A lone tryptophan sits among methionines and histidines on the mostly helical surface studied here. The target is the viral A-type inclusion protein from Persicobacter, or possibly one domain of it, and the binder is a 76-residue helical miniprotein. All structures and binding outcomes are computed, and none comes from an assay.

Target: MTRNLSIFTLLLFLFSCNSEEKKQKEELQSIYNEVIDIHDEAMPRMGTIVRYQSEIQKLLKDSTSSEEQHAQFRQVNVALLKSEKAMMEWMHHLNTQYDTLDYQEARQYLLEEKNNISAINKMMAEAQEEAKNIIP

Starting binder: QNKQTKLRFALFTIFYYIYRIFGDLVDFEEFFERVKNMSLDELIEELEELIEKAEEIDEEMAEYFEEELEEVEEQQ

Here is the predicted structure of the unmutated complex.
């Protein structure tokens, strides 16, 4: 009975360690998928942003607009540019090899990037709305 | 999975630069959706094609994305 308990205890220990590691990997993958989902929600905005920048450039060439309107067009164009650069820089710097970090570091990194991409999505949406309001 | 993400991001980036130059001739949203569904081999082939096109426009840009592609391939 005691010999059988020792073998059983070892098997339970090995089984528990594998289960915890699998659970941690699944959690990291889930957070990563959320990060990518937010990125993918935001990416179609890049096309809209380029089209709005094109429209604003046409408005800036139109001499019938006031200087106050031109200043507003330039200010909104800067907001559009800033938001697109934020997305491009985010994609360039995302560490997709987060699984080389220990669990706690990887988890913290992915949660931070989830916040970052969420903020970029909001920045892009706000810049789009500003442009929509000034383009006839 | 990690390689596919970096390749997709490289494709989005290079296509976006091309799109800004030729915007009225292509549909960015359609390209984005197509890239999301590409296999690893398809991503590599598409990126190589766009790098070649970028070389006609800006050799430094093309060189940058050639380095990105090599870096991703080294992760194997």
């Amino acid at each position: 009975m005691t010999r059988n308990l020792s073998i059983f205890t070892l098997l339970l220990f090995l089984f528990s360690c594998n289960s915890e590691e699998k659970k941690q990997k699944e959690e990291l993958q889930s957070i990563y998928n959320e990060v990518i989902d937010i990125h993918d929600e935001a990416m179609p905005r890049m096309g809209t942003i380029v089209r709005y920048q094109s429209e604003i450039q046409k408005l800036l060439k139109d001499s019938t607009s006031s200087e106050e309107q031109h200043a507003q067009f330039r200010q909104v164009n800067v907001a559009l540019l800033k938001s697109e650069k934020a997305m491009m820089e985010w994609m360039h710097h995302l560490n997709t090899q987060y699984d080389t970090l220990d669990y706690q570091e990887a988890r913290q990194y992915l949660l931070e990037e989830k916040n970052n991409i969420s903020a970029i999505n909001k920045m892009m949406a706000e810049a789009q709305e500003e442009a929509k309001n000034i383009i006839p | 999975q990690n390689k596919q993400t970096k390749l997709r991001f490289a494709l989005f980036t290079i296509f976006y630069y091309i799109y800004r130059i030729f915007g009225d001739l292509v549909d960015f949203e359609e390209f984005f959706e197509r890239v999301k569904n590409m296999s690893l081999d398809e991503l590599i082939e598409e990126l190589e094609e766009l790098i070649e096109k970028a070389e006609e426009i800006d050799e430094e840009m093309a060189e940058y994305f050639e380095e990105e592609l090599e870096e991703v391939e080294e992760q194997q």

Each trial alters the template, meaning the best design so far. Substituted residues are the binder's, and the partners they touch are the target's.

## Trial 1: Position 2

Binder N2, early in helix 1, rests against target T96 and hydrogen-bonds to its backbone. What would you anticipate from N2->G?

Predicted binding improves, and G2 enters the template. Glycine only grazes T96, so the contacts do not explain the gain.

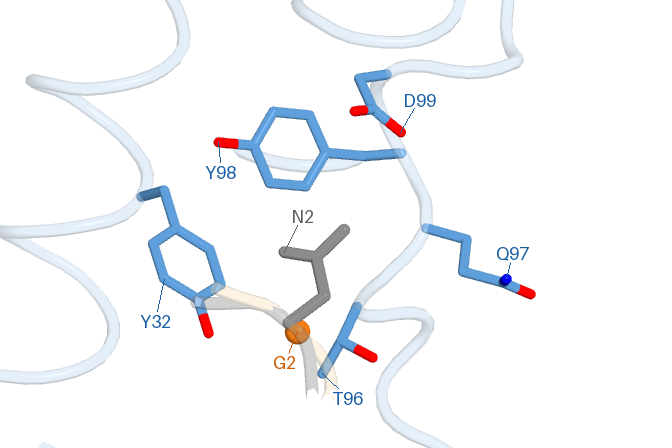
N2->G near target Y32 and T96, with the old side chain gray, the new one orange and target residues blue. In every panel, a dashed line is a polar contact in that particular model; a bond that most other predictions lack is treated as absent in the text.

## Trial 2: Position 55

E55, in helix 3, has no lasting contact with the target. Does E55->K give better predicted affinity?

Yes, and K55 is kept. It makes no lasting contact either, but binder Y19 gains contact with G47 and a hydrogen bond to R51, while binder R20 meets V50. Any benefit is probably indirect.

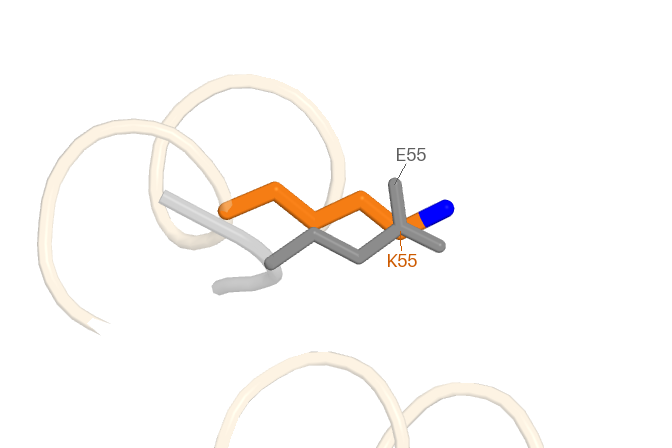
E55->K, with the old binder laid onto the new pose and no target residue close enough to draw.

## Trial 3: Position 9

F9, in helix 1, nestles among H39, W90, M91 and L94. Does F9->N make the binder stick better in the model?

No, predicted binding worsens. Asparagine retains only M91, and binder G2 and K6 lose contacts with T96. A small polar group probably fills this largely hydrophobic pocket poorly.

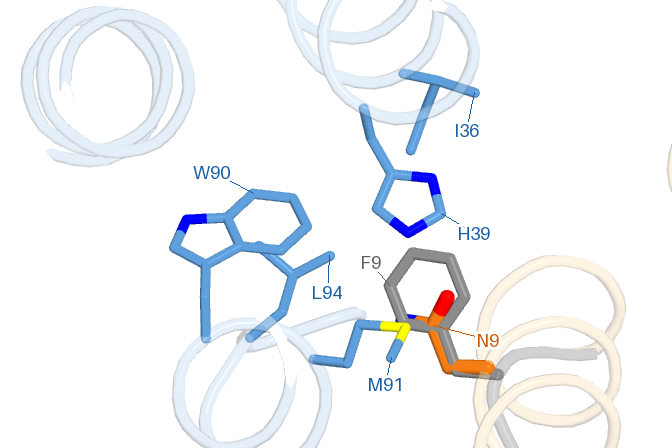
F9->N beside target H39, W90, M91 and L94.

## Trial 4: Positions 16 and 32

Y16, in helix 1, touches M46, V50, E84 and M88 and hydrogen-bonds to E84. F32, in helix 2, covers D40, M43 and P44. What would you expect from Y16->F with F32->Q?

Predicted binding declines sharply. F16 keeps the packing without the hydrogen bond, Q32 loses D40, and binder Y19 loses its bond to R51. Removing a ring from M43 and P44 may be costly, but the effects cannot be separated.

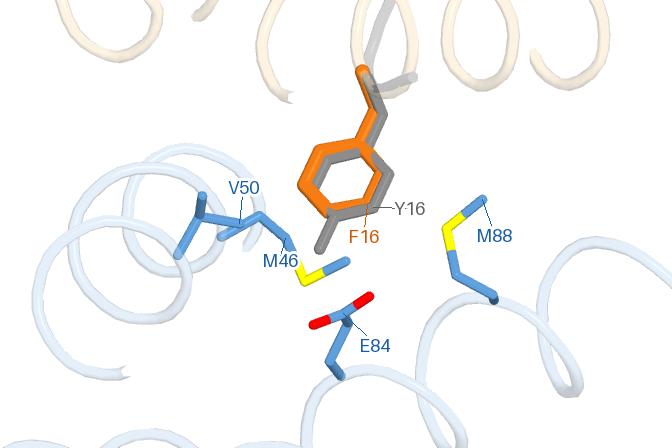
Y16->F beside target M46, V50, E84 and M88.

## Trial 5: Position 20

R20, in helix 1, touches V50, hydrogen-bonds to Q53 and forms a salt bridge with E84. Does R20->K raise computed affinity?

No, it is about equal, and the template stands. Lysine preserves the V50 contact and salt bridge, suggesting that the lost Q53 bond matters little.

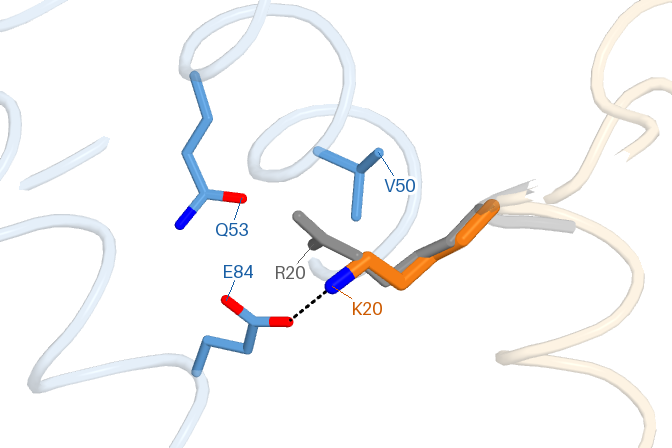
R20->K beside target V50, Q53 and E84.

## Trial 6: Positions 9 and 29

F9 occupies the W90 pocket. E29, in helix 2, touches P44, hydrogen-bonds to T48 and pairs with R51. Does F9->H with E29->R help the binder stick?

No, predicted binding is far worse, with no reliable placement of the binder. A more polar ring in the pocket or a positive charge near R51 could be responsible.

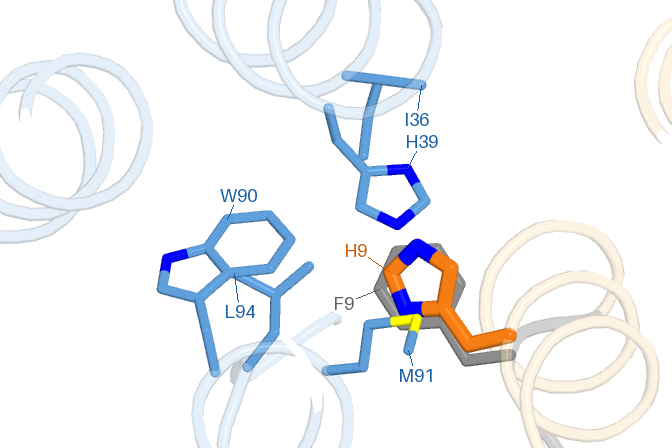
F9->H beside target H39, W90, M91 and L94.

## Trial 7: Position 2

The backbone of G2 hydrogen-bonds to T96 in the current template. What would you anticipate from G2->N?

Predicted binding declines, so glycine stays. Asparagine leans on T96 without that bond, and binder Y19 and R20 lose the contacts gained in trial 2. Glycine's flexibility may help the helix settle.

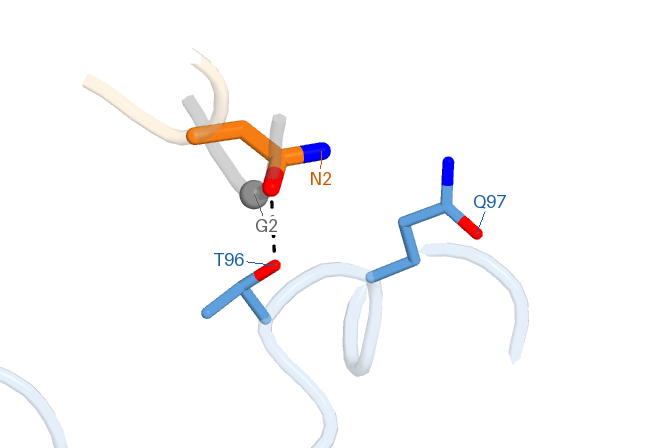
G2->N beside target T96 and Q97.

## Trial 8: Positions 16 and 20

Y16 and R20 both touch V50 and make polar bonds to E84, and Y16 also reaches M46 and M88. Does Y16->L with R20->A give better predicted affinity?

Yes, and both join the template. L16 lies against M46 and M88, A20 only brushes V50, and binder L25 now meets V50. The bonds to E84 appear dispensable, perhaps because leucine suits the methionines, though neither substitution is tested alone.

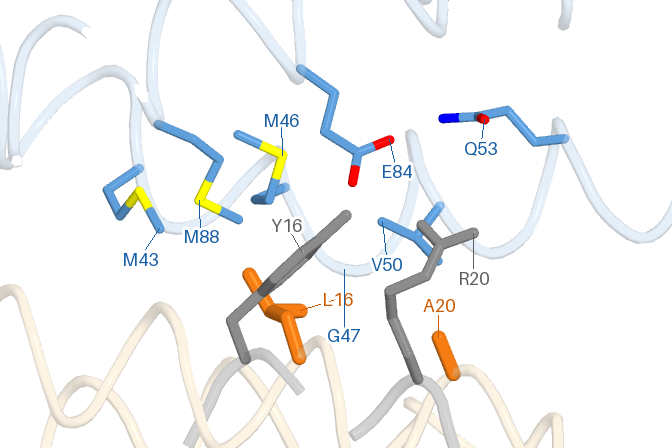
Y16->L and R20->A near target M46, V50, E84 and M88.

## Trial 9: Helices 2 and 4

In helix 2, F28 touches M43 and G47, and F32 covers D40, M43 and P44. In helix 4, Y64 touches and hydrogen-bonds to H92, which E68 grazes. Do F28->T, F32->D, Y64->F and E68->R together strengthen the attachment?

No, predicted binding is far worse, and the model finds no convincing arrangement. Stripping both rings from around M43 is a plausible cause, though any of the four could contribute.

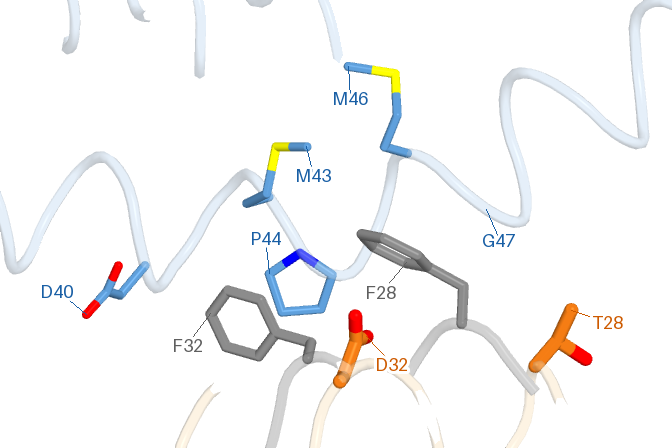
F28->T and F32->D near target D40, M43, P44 and G47, with the variant laid onto the earlier pose.

## Trial 10: Positions 1, 2, 13 and 32

Q1 touches target Y32, G2 skims T96, T13 meets M88, and F32 covers D40, M43 and P44. What would you expect from Q1->H, G2->L, T13->K and F32->Y?

Predicted binding drops steeply. H1 loses contact, but L2 reaches target Y32 and T96, K13 adds M91, and the new tyrosine hydrogen-bonds to D40. These contacts do not explain the drop, although a charge among methionines or the loss of glycine might.

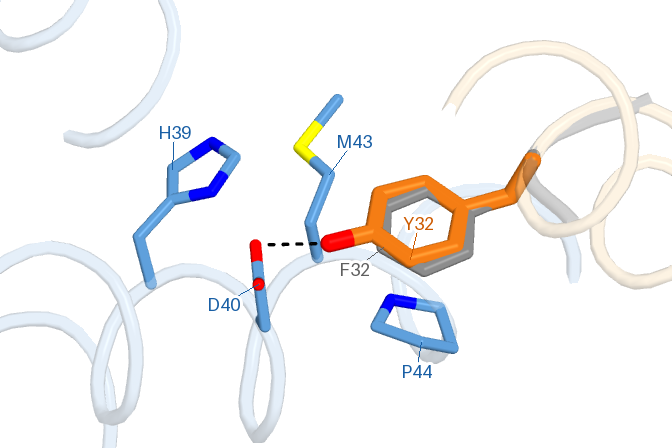
F32->Y beside target H39, D40, M43 and P44.

## Trial 11: Positions 12, 13, 23 and 69

In helix 1, F12 touches H39 and M43, and T13 touches M88. Loop residue G23 and helix 4 residue L69 have no lasting target contact. Do F12->Y, T13->G, G23->L and L69->V raise computed affinity?

Yes, and all four are carried forward. Y12 adds M91, G13 scarcely meets M88, L23 brushes V50, R51 and S54, and V69 stays clear. Binder Y19 gains G47 and V50. Helix 1 may sit more snugly, but no single substitution can take the credit.

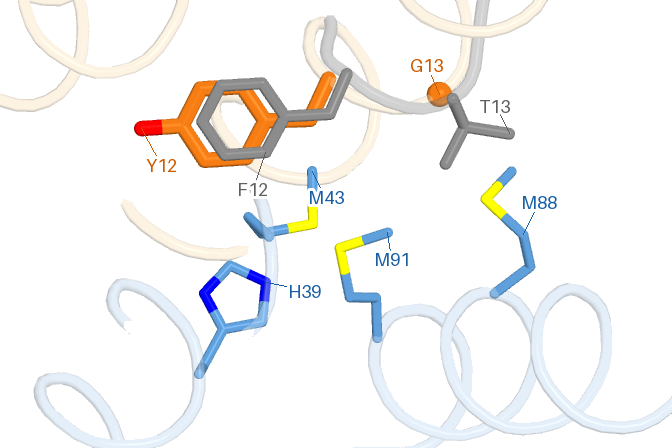
F12->Y and T13->G near target H39, M43, M88 and M91.

## Trial 12: Position 33

E33, in helix 2, only grazes P44. Does E33->N make the binder stick better?

No, predicted binding stays roughly level, and E33 remains. Asparagine is equally peripheral, and a new salt bridge from binder D24 to R51 brings no evident gain.

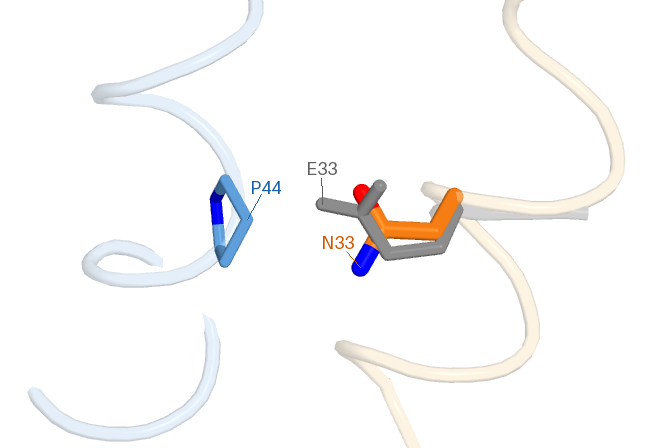
E33->N beside target P44.

## Trial 13: Positions 6, 16, 29 and 32

K6, in helix 1, touches T96 and hydrogen-bonds to the backbone of M91, H92 and L94. L16 now contacts M46, V50, E84 and M88, E29 touches P44, and F32 covers D40, M43 and P44. What would you anticipate from K6->E, L16->I, E29->A and F32->D?

Predicted binding declines sharply. E6 loses the backbone bonds, I16 touches only M43 and M46, A29 loses contact, and D32 hardly reaches M43 and P44. Thinner packing is a likely cause, with the blame unassigned.

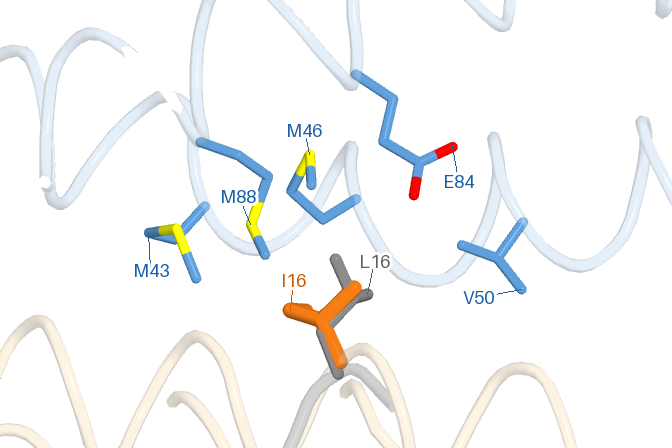
L16->I near target M43, M46, V50, E84 and M88.

## Trial 14: Position 6

K6 offers its amino group to the backbone of M91, H92 and L94. Does K6->Q give better predicted affinity?

No, it is about equal, and K6 stays. Glutamine loses those bonds and only skims T96. They may be worth little because water can satisfy the same backbone groups.

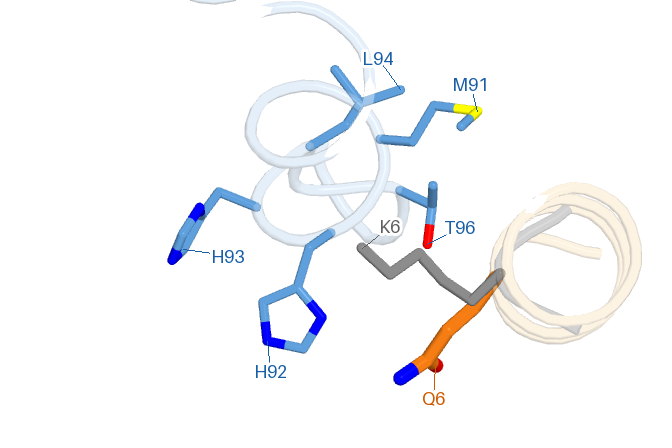
K6->Q near target M91, H92, L94 and T96.

## Trial 15: Position 9

F9 still sits among H39, W90, M91 and L94. Does F9->M tighten the binder's grip?

No, predicted binding is far worse. Methionine touches the same residues, so the contacts alone do not explain it. The pocket may need a rigid, flat, nonpolar ring, which would also fit the asparagine and histidine results.

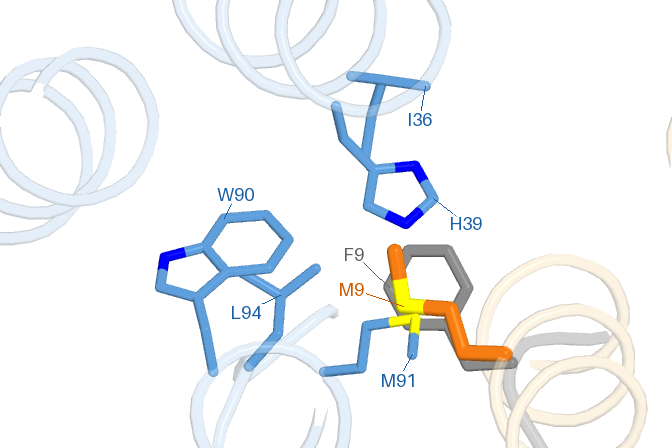
F9->M beside target H39, W90, M91 and L94.

## Trial 16: Positions 16 and 46

L16 lies against M46, V50, E84 and M88, while binder E46, in helix 3, has no lasting target contact. What would you expect from L16->K with E46->K?

Predicted binding falls a long way. K16 keeps those neighbors and forms a salt bridge with E84, K46 stays clear, and binder F28 loses M43 and P44. Burying a charge among methionines may cost more than the bridge repays, though K46 could also contribute.

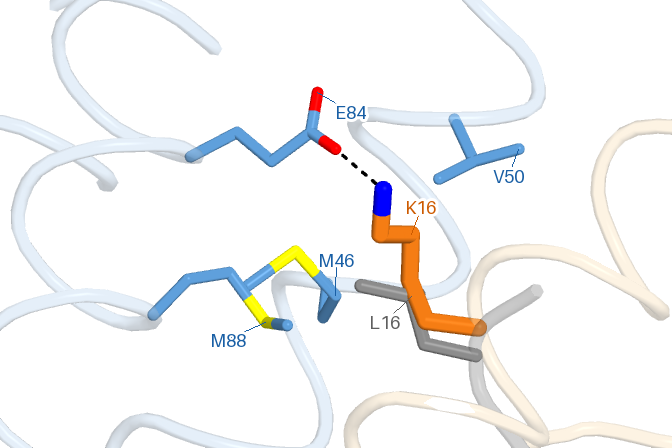
L16->K beside target M46, V50, E84 and M88.

## Trial 17: Position 32

F32 lays its ring across D40, M43 and P44. Does F32->D alone raise computed affinity?

No, it is far poorer. Aspartate scarcely reaches M43 and P44, and binder E29 loses P44. It probably uncovers hydrophobic surface while bringing negative charge near D40. This substitution could by itself account for trial 13, and perhaps much of trial 9.

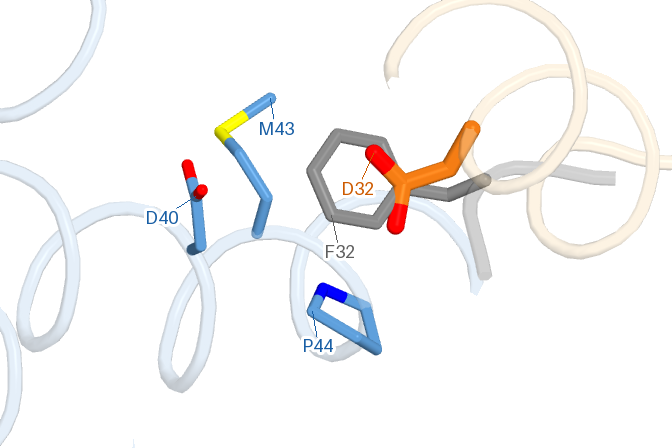
F32->D beside target D40, M43 and P44.

## Trial 18: Positions 9 and 17

F9 fills the W90 pocket, while Y17, also in helix 1, has no lasting target contact. Does F9->N with Y17->F make the binder stick better?

No, predicted binding is much worse. N9 touches only M91, bonding to its backbone, F17 meets M88, and binder K6 loses its backbone bonds. As in trial 3, the vacated pocket is the likely problem.

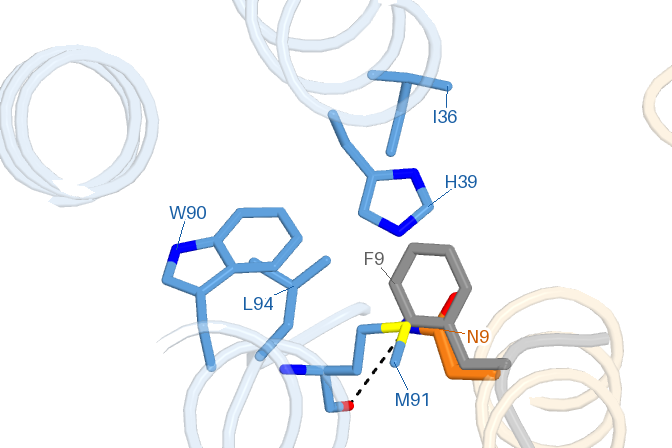
F9->N beside target H39, W90, M91 and L94.

## Trial 19: Position 19

Y19, in helix 1, rests against G47 and V50 and hydrogen-bonds to R51. What would you anticipate from Y19->M?

Predicted binding declines sharply. Methionine holds no lasting contact, and the binder shifts position. Tyrosine probably anchors this end, its ring fitting over the small G47 and its hydroxyl reaching R51.

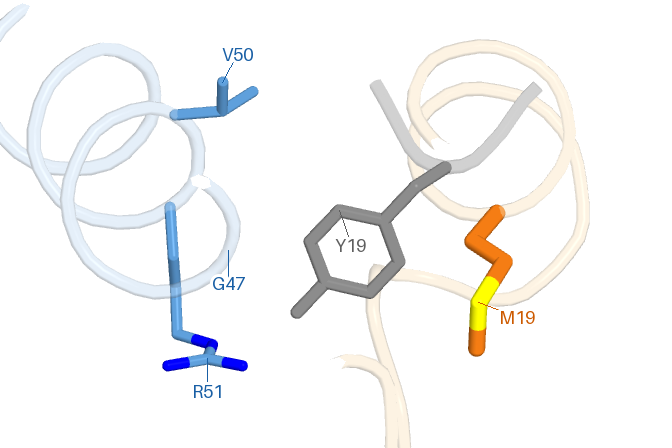
Y19->M near target G47, V50 and R51.

## What the predictions favor

The best design comes from trial 11 and carries N2->G, F12->Y, T13->G, Y16->L, R20->A, G23->L, E55->K and L69->V. It is predicted to bind far better than the starting design, with a confidently modelled interface.

Final binder: QGKQTKLRFALYGIFLYIYAIFLDLVDFEEFFERVKNMSLDELIEELEELIEKAKEIDEEMAEYFEEEVEEVEEQQ

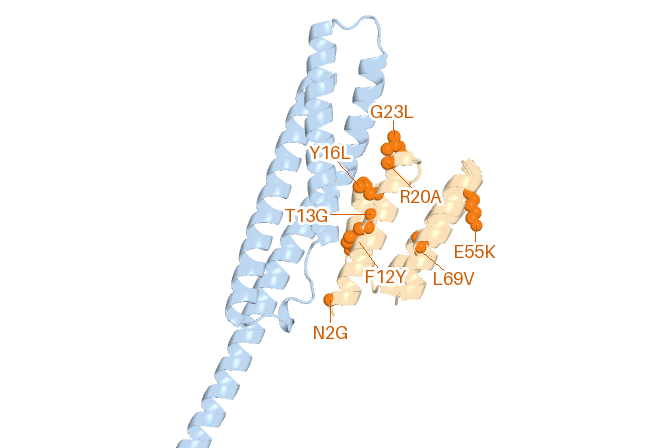
The final complex, with the target pale blue, the binder pale orange and side chains that differ from the start as orange spheres.

The predictions favor aromatic side chains along this methionine-rich surface. The clearest cases are binder F9 in the pocket of H39, W90, M91 and L94, F32 over M43 and P44, and Y19 against G47, V50 and R51. Binder Y12 and F28 also cover M43, and L16 fits between M46 and M88, although these are tested only in combinations. Glycine is preferred to asparagine at position 2.

Polar contacts from binder positions 6 and 20 appear expendable, and position 33 tolerates asparagine. The predictions argue against asparagine or methionine at 9, methionine at 19 and aspartate at 32, and less directly against lysine at 16. A new salt bridge or hydrogen bond is not expected to repay the loss of well-fitted hydrophobic packing.